The binder, a nanobody, covered a surface of loops and strands on a MmcQ/YjbR family DNA-binding protein from Oscillospiraceae. On this surface, aromatic and other nonpolar side chains lay among charged ones.

Target sequence: MNEKQLLNLCLRFPDACVDYPFRDDNTPVLRHRGNRKWFGMILHLNGELCINLKCEPEKAEFWRSTYSGVTPAWHMNKLHWNTVYPNKAIPLRDLQEMIEDSYQLTQSHQKGKSV

Starting binder: QVQLVESGGGLVQAGGSLRLSCAASGRTFDLLAMGWFRQAQGKEREFVATILLEFESTYYTNSVKGRFTISRDDATNTVYLQMNSLKPEDTAIYYCAASPRISLRLIGKPSQYGYWGQGTQVTVSS

Backbone model:
Amino acid sequence: MNEKQLLNLCLRFPDACVDYPFRDDNTPVLRHRGNRKWFGMILHLNGELCINLKCEPEKAEFWRSTYSGVTPAWHMNKLHWNTVYPNKAIPLRDLQEMIEDSYQLTQSHQKGKSV
Amino acid sequence: QVQLVESGGGLVQAGGSLRLSCAASGRTFDLLAMGWFRQAQGKEREFVATILLEFESTYYTNSVKGRFTISRDDATNTVYLQMNSLKPEDTAIYYCAASPRISLRLIGKPSQYGYWGQGTQVTVSS
């Protein structure tokens, strides 16, 4: 999987868009158009394609224990973010679940809260 | 439109501590960086510290490393500067600055920041 393919998987959500907030490189950041929160960041670490994705702490621990290609996020809150290497034997179905979870966790909807 | 409001300045004796706060309001949800600059009387505005909000990465000018700590409260869109072991040379007006875009190579340059507070005075007596 290459960067363009990974970006396309992230952009299939209705409110998803890409932004480039760093002036000295082309690091893509996946944002909601409405609330503008980040739900992903596509980067290369030591030449390897990866994506930072938000995840519930308990589920993040599960993914990290299941796949060597899932690690605590670089430069982000390690309790709530993973660095995911899509080309390190991660099934496409699980990658898509990780992306969807990150997108849902960053929505600013009141309907998703218990009240 | 982003508004930045500083607080926590004042008079303190050398060796003392102060905590500055910068509250951001308005269209704050796409901000990438928030930080602090200071300007002593008769001098140019100089970089103090910046935090990348989503990364929690911190950057400091050399003269404050080990004495000052920048931090963030996500719940309130507030950035803090904890200033310990204050010296008379730290006397300045401290300005909060913010930007939705940054060059990491130029993070200490005022030109990288599009939004500015009005400043808070910090005076360190000997």

All structures and outcomes were computed predictions, with nothing measured in a laboratory. Edits were made only to the binder, in its three binding loops (CDR1 to CDR3), and numbering ran sequentially along each chain rather than by an antibody scheme.

## Design 1: position 112

Leucine in place of Gln112, in CDR3, scored below the starting binder. Glutamine had hydrogen-bonded to target Arg23, which leucine's side chain cannot do. That loss may have mattered, but the new complex could not be modelled reliably. The starting binder remained the running best.

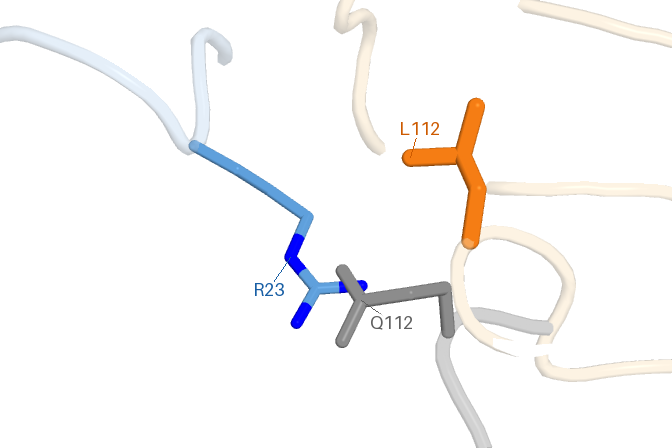
Leucine in place of Gln112 near target Arg23, with the old side chain gray, the new orange and target residues blue. In every panel, a dashed line is a polar contact in that particular model; the discussion ignores those that don't recur across predictions.

## Design 2: positions 55, 57 and 104

Tryptophan in place of Phe55, threonine in place of Ser57 and serine in place of Leu104 lowered predicted affinity. In CDR2, Phe55 had rested against target Trp38, Met41 and His75, while Leu104 in CDR3 lay against target Phe22. Added bulk or lost nonpolar contact might have been responsible, though no dependable structure emerged.

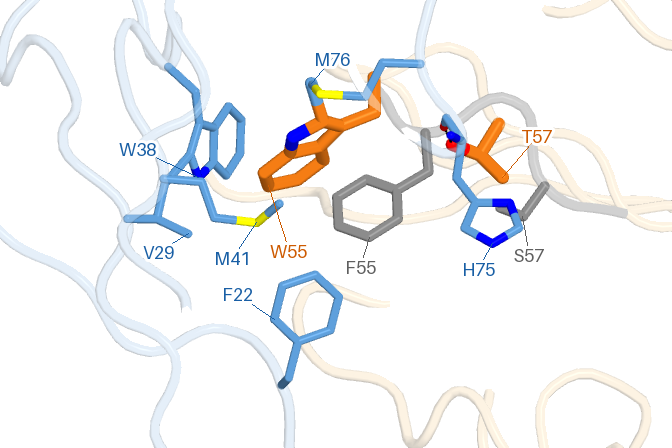
Tryptophan in place of Phe55 and threonine in place of Ser57, near target Trp38, Met41 and His75.

## Design 3: positions 55, 57 and 102

With methionine in place of Phe55, threonine in place of Ser57 and leucine in place of Ile102, the modelled interface improved. Met55 reached target Trp38, Gly40, Met41, Met76 and Trp81, suggesting that a flexible chain suited this nonpolar patch. Thr57 hydrogen-bonded to the backbone of target His75, a residue serine had only grazed. Leu102 kept a backbone hydrogen bond to target Arg23 but lost contacts with target Pro21 and Phe22. All three edits entered the running best, their separate effects unknown.

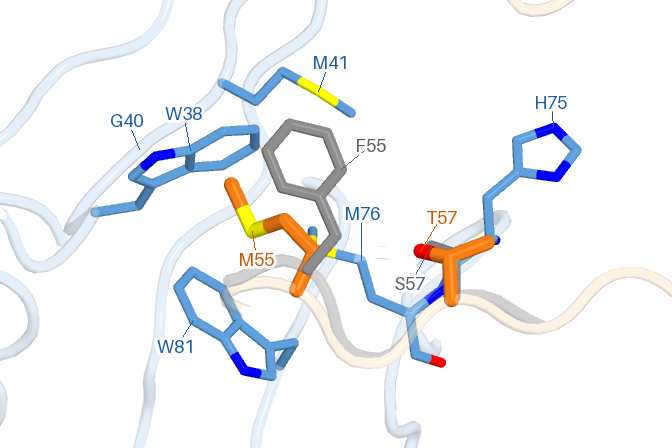
Methionine in place of Phe55 and threonine in place of Ser57 near target Trp38, His75 and Met76, with the old binder laid onto the new pose.

## Design 4: position 103

Asparagine in place of Ser103, in CDR3, left predicted affinity about the same. It still lay against target Asp24 without serine's hydrogen bond, so that bond seemed dispensable. The edit was not kept.

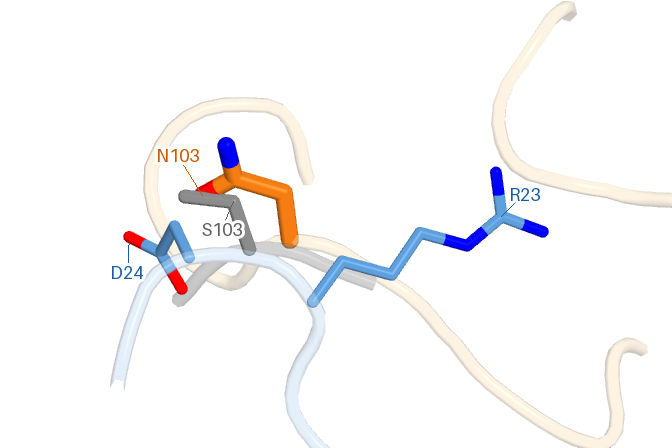
Asparagine in place of Ser103, near target Arg23 and Asp24.

## Design 5: position 57

Histidine in place of Thr57 scored about level with the running best. Both polar side chains touched target His75 and hydrogen-bonded to its backbone, which probably explained the tie. Threonine stayed.

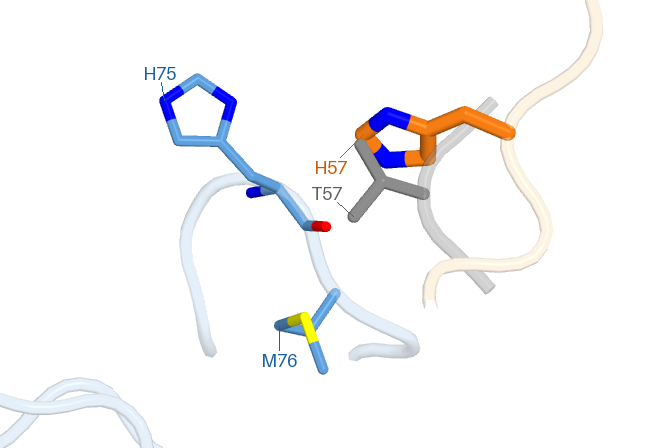
Histidine in place of Thr57, near target His75 and Met76.

## Design 6: positions 52, 54 and 112

Tyrosine in place of Leu52, isoleucine in place of Glu54 and tyrosine in place of Gln112 came out far behind in the prediction. Leu52 had contacted target Phe22 and Glu54 target Trp38, while Gln112 by now only brushed target Arg23. Reshaping CDR2 beside those rings may have spoiled the fit, but the binder's new placement was uncertain.

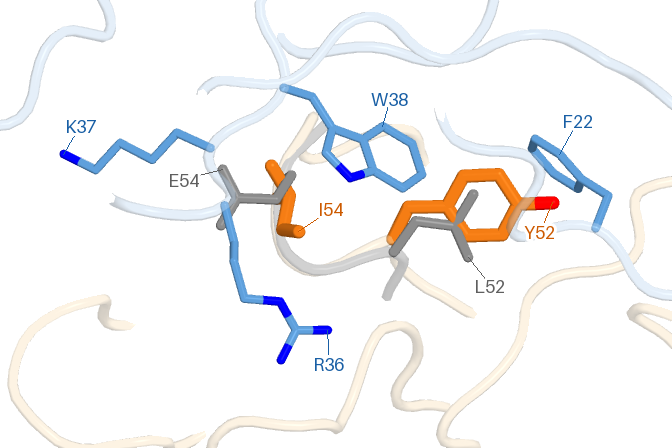
Isoleucine in place of Glu54 and tyrosine in place of Leu52, near target Phe22 and Trp38.

## Design 7: positions 29, 103 and 111

Leucine in place of Phe29, asparagine in place of Ser103 and glutamate in place of Ser111 were predicted to boost binding. Leu29 in CDR1 leaned on target Arg36 as phenylalanine had, Asn103 behaved as in design 4, and position 111 still had no stable partner. Binder Thr57 gained contact with target Met76. These small shifts did not clearly explain the gain. All three edits were carried forward.

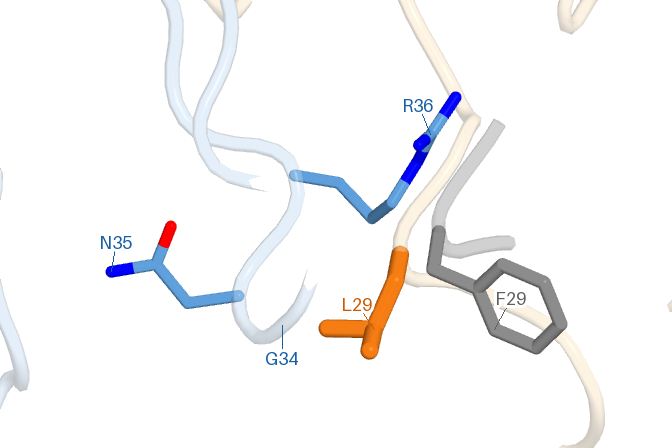
Leucine in place of Phe29, near target Gly34, Asn35 and Arg36.

## Design 8: position 114

Predicted affinity was higher with aspartate in place of Gly114. Glycine had made no lasting contact, whereas aspartate formed a salt bridge from CDR3 to target Arg23. This pairing likely supplied the gain, even though the binder's positive Arg101 now sat near the same arginine. Asp114 joined the running best.

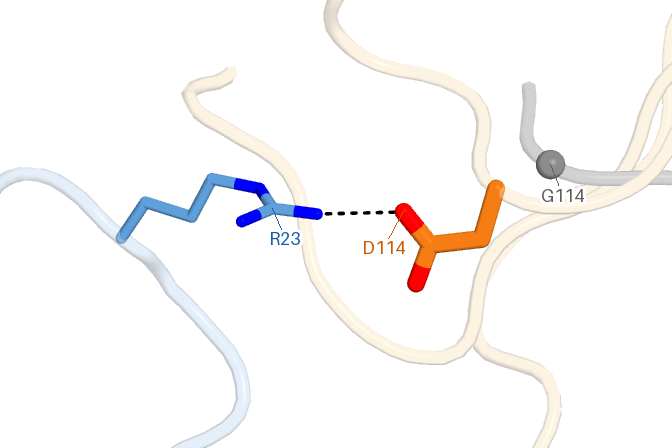
Aspartate in place of Gly114, near target Arg23.

## Design 9: positions 54, 102 and 114

Serine in place of Glu54, isoleucine in place of Leu102 and proline in place of Asp114 scored far below the running best. No trustworthy pose resulted. Glu54 had formed a salt bridge with target Lys37, and Asp114 with target Arg23. Losing these acids seemed a likelier cause than restoring isoleucine, which the starting interface had accommodated.

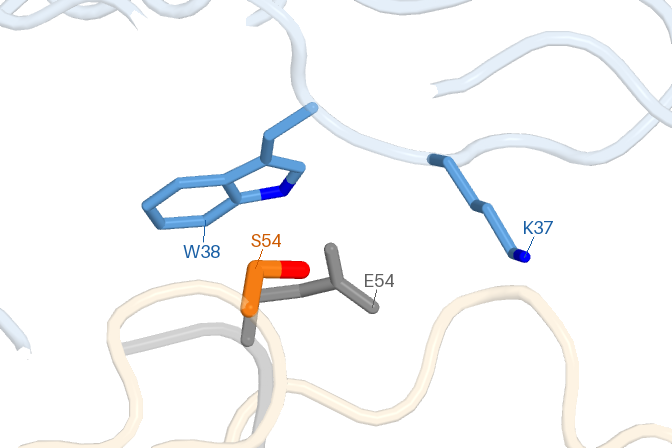
Serine in place of Glu54, near target Lys37 and Trp38.

## Design 10: positions 32 and 102

With phenylalanine in place of Leu32 and proline in place of Leu102, the modelled interface deteriorated sharply. Leu32 in CDR1 had nestled among target Pro21, Phe22 and Trp38, where a ring might not fit. Leu102 had shared backbone hydrogen bonds with target Pro21 and Arg23, and proline has no amide hydrogen to donate. Without a reliable new structure, both explanations remained conjecture.

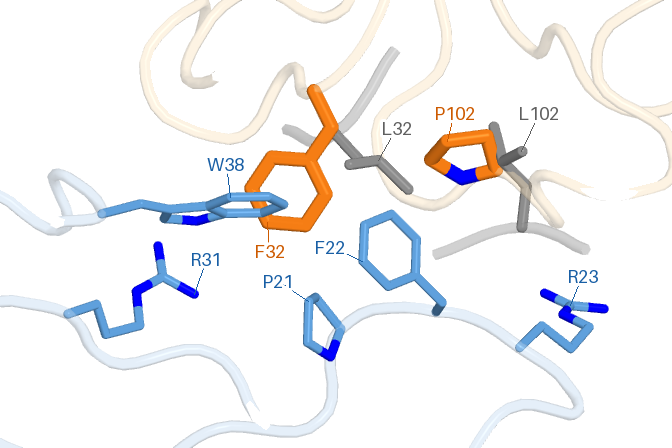
Phenylalanine in place of Leu32 and proline in place of Leu102, near target Pro21, Phe22, Arg23 and Trp38.

## Design 11: positions 29 and 57

Phenylalanine in place of Leu29 and valine in place of Thr57 gave much lower predicted affinity. Phe29 still touched target Arg36 but lacked the backbone hydrogen bond that Leu29 had by then made to target Arg31. Val57 sat more snugly against target His75 and Met76, though without threonine's hydroxyl. Either edit could have caused the drop.

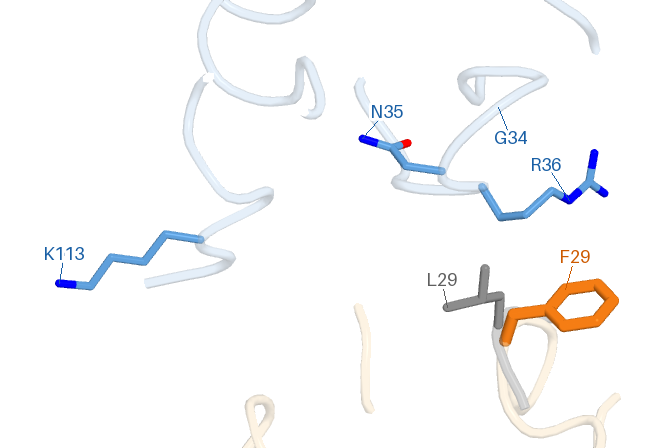
Phenylalanine in place of Leu29, near target Asn35, Arg36 and Lys113.

## Design 12: positions 103, 104 and 112

Lysine in place of Asn103, tyrosine in place of Leu104 and tryptophan in place of Gln112 were predicted to diminish binding greatly. The old residues had met target Asp24, Phe22 and, faintly, Arg23, respectively. Three larger side chains may have crowded this target loop, but the binder could not be placed with confidence.

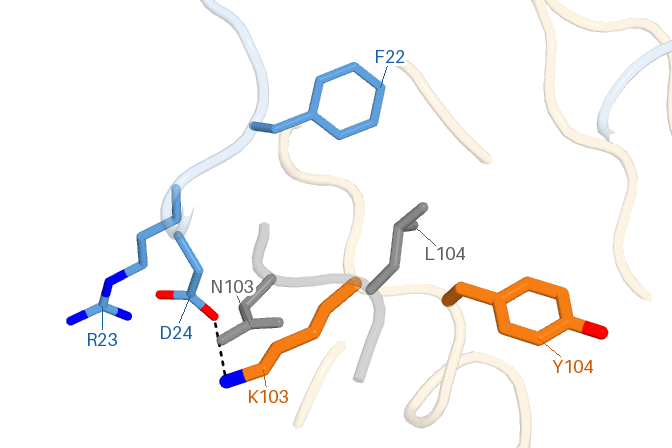
Lysine in place of Asn103 and tyrosine in place of Leu104, near target Phe22, Arg23 and Asp24.

## Design 13: positions 32 and 101

Isoleucine in place of Leu32 and proline in place of Arg101 fell far behind in the prediction. Ile32 held target Pro21 but lost Phe22 and Trp38, perhaps because it branches nearer the backbone. Pro101 kept a backbone hydrogen bond to target Arg23 but no longer packed against it. Binder Asp30 also lost its salt bridge to target Arg31.

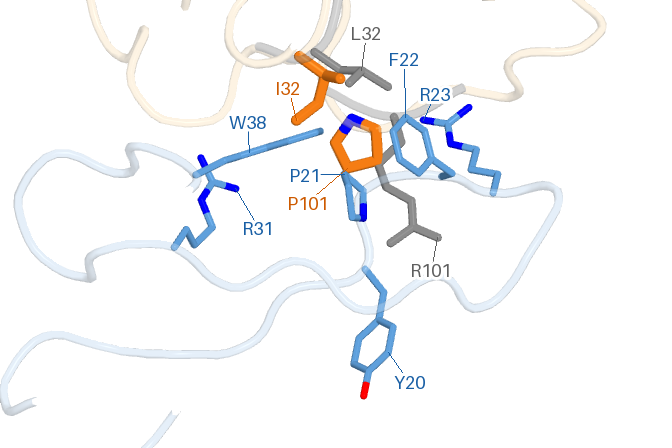
Proline in place of Arg101 and isoleucine in place of Leu32, near target Pro21, Phe22, Arg23 and Trp38.

## Design 14: positions 29, 30 and 102

Lysine in place of Leu29, serine in place of Asp30 and threonine in place of Leu102 scored far below the running best. Asp30's salt bridges to target Arg31 and Arg36 vanished, as did backbone hydrogen bonds from binder position 29 to target Arg31 and from 102 to target Pro21. Removing an acid and adding a base beside two arginines plausibly contributed.

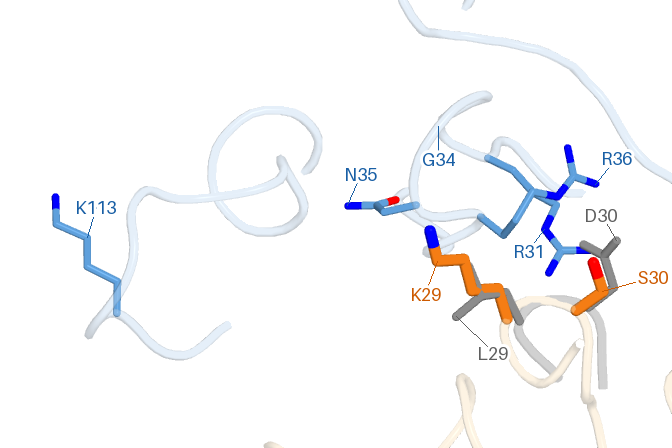
Lysine in place of Leu29 and serine in place of Asp30, near target Arg31 and Arg36.

## Design 15: positions 57 and 103

With alanine in place of Thr57 and glutamine in place of Asn103, predicted affinity was lower. Ala57 lost a glancing contact with target Met76, while Gln103 reached target Arg23 as well as Asp24. The contacts offered no clear explanation.

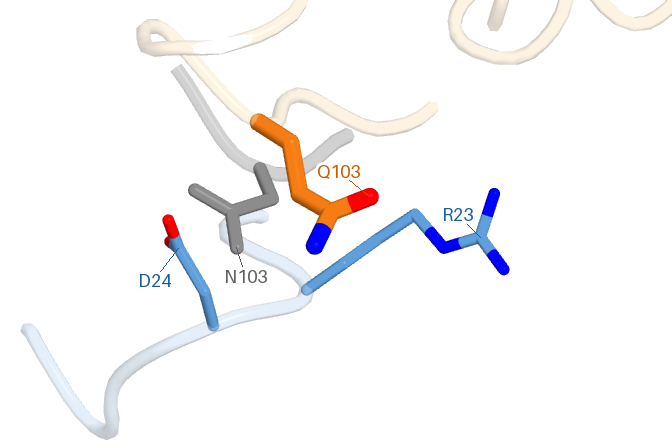
Glutamine in place of Asn103, near target Arg23 and Asp24.

## Design 16: positions 53 and 101

Isoleucine in place of Leu53 and tyrosine in place of Arg101 came out ahead in the prediction. Tyr101 lost a backbone hydrogen bond to target Arg23 but, unlike proline, still packed against both that residue and target Pro21. Keeping this packing without arginine's charge repulsion probably helped. Ile53 newly skimmed target Lys113 and may also have contributed. Both edits entered the running best.

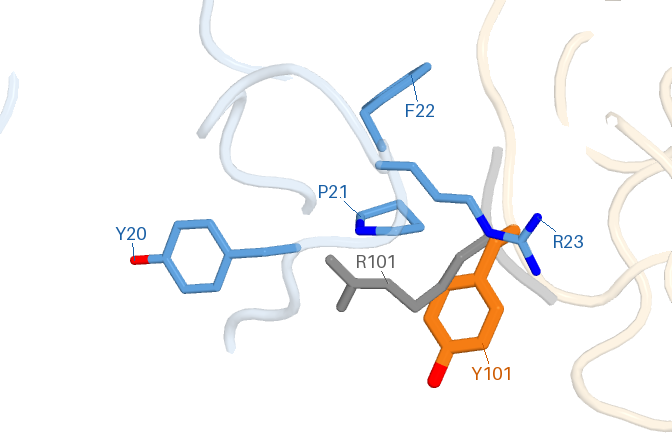
Tyrosine in place of Arg101, near target Pro21 and Arg23.

## Design 17: position 106

Serine in place of Leu106 was predicted to diminish binding. Neither residue consistently touched the target, so the effect was presumably indirect, perhaps through the shape of CDR3. Some contacts formed elsewhere, but binder Leu32 lost target Pro21, binder Met55 lost target Met41, and binder Glu56 lost its salt bridge to target Lys54.

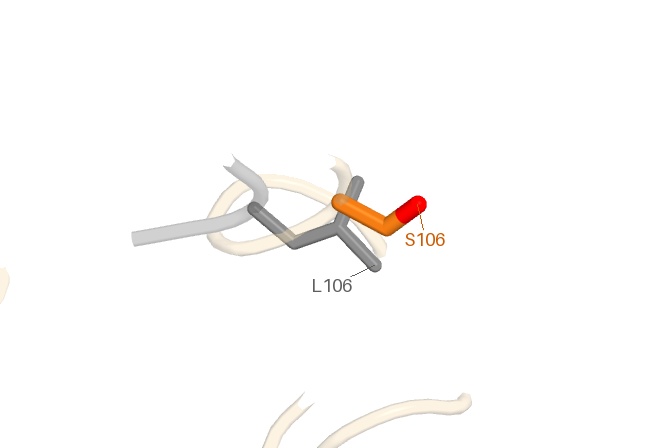
Serine in place of Leu106, with no target residue close enough to draw.

## Design 18: positions 55, 101 and 114

With isoleucine in place of Met55, lysine in place of Tyr101 and asparagine in place of Asp114, the modelled interface deteriorated. Ile55 kept target Trp38 and Met76 but lost Phe22, Met41 and a backbone hydrogen bond with Asn77. Lys101 returned a positive charge beside target Arg23, while neutral Asn114 gave up the salt bridge there. Binder Glu56 also lost its hold on target Lys54, Asn77 and His80. Any of these changes could have mattered.

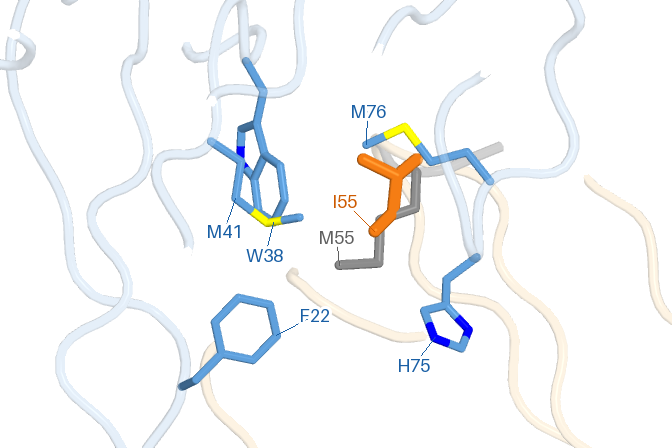
Isoleucine in place of Met55, near target Phe22, Trp38, Met41 and Met76.

## The overall best

Design 16 was the overall best, scoring far above the start with a confidently predicted interface. It carried the new residues Leu29, Ile53, Met55, Thr57, Tyr101, Leu102, Asn103, Glu111 and Asp114.

Final binder: QVQLVESGGGLVQAGGSLRLSCAASGRTLDLLAMGWFRQAQGKEREFVATILIEMETTYYTNSVKGRFTISRDDATNTVYLQMNSLKPEDTAIYYCAASPYLNLRLIGKPEQYDYWGQGTQVTVSS

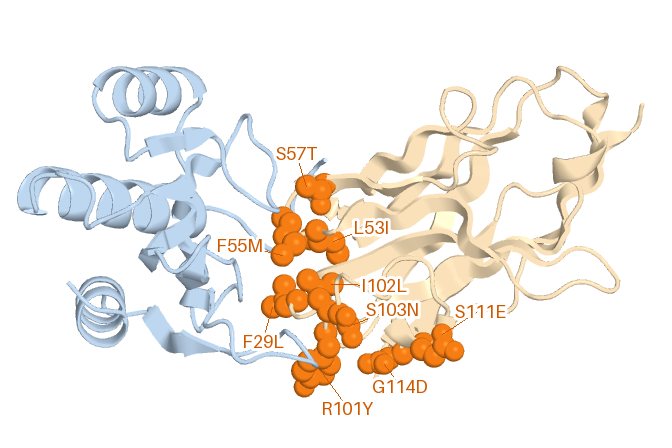
The whole final complex, with the target pale blue, the binder pale orange and side chains that differ from the start as orange spheres.

The predictions favored a nonpolar core in which shape seemed to matter: binder Leu32 against target Pro21 and Trp38, flexible Met55 among target Phe22, Trp38, Met41 and Met76, and Leu102 and Leu104 on target Phe22. Binder position 102 also supplied backbone hydrogen bonds to target Pro21 and Arg23.

Around that core, they favored binder acids facing target bases: Asp30 with Arg31 and Arg36, Glu54 with Lys37 and Lys113, Glu56 with Lys54, and Asp114 with Arg23. Only Asp114's benefit was isolated by a single edit. Elsewhere on the binder, the best design had leucine at 29 and an uncharged aromatic at 101, while 57 accepted threonine or histidine and 103 serine or asparagine.

Binder changes to avoid, judged mostly from combined edits, were removing those acids, placing positive charge beside the target's arginines, putting larger rings at 32, 52, 55 or 104, introducing proline into CDR3, and replacing Gln112 with a nonpolar or aromatic residue. The predictions also favored keeping Leu106, although it made no steady contact with the target.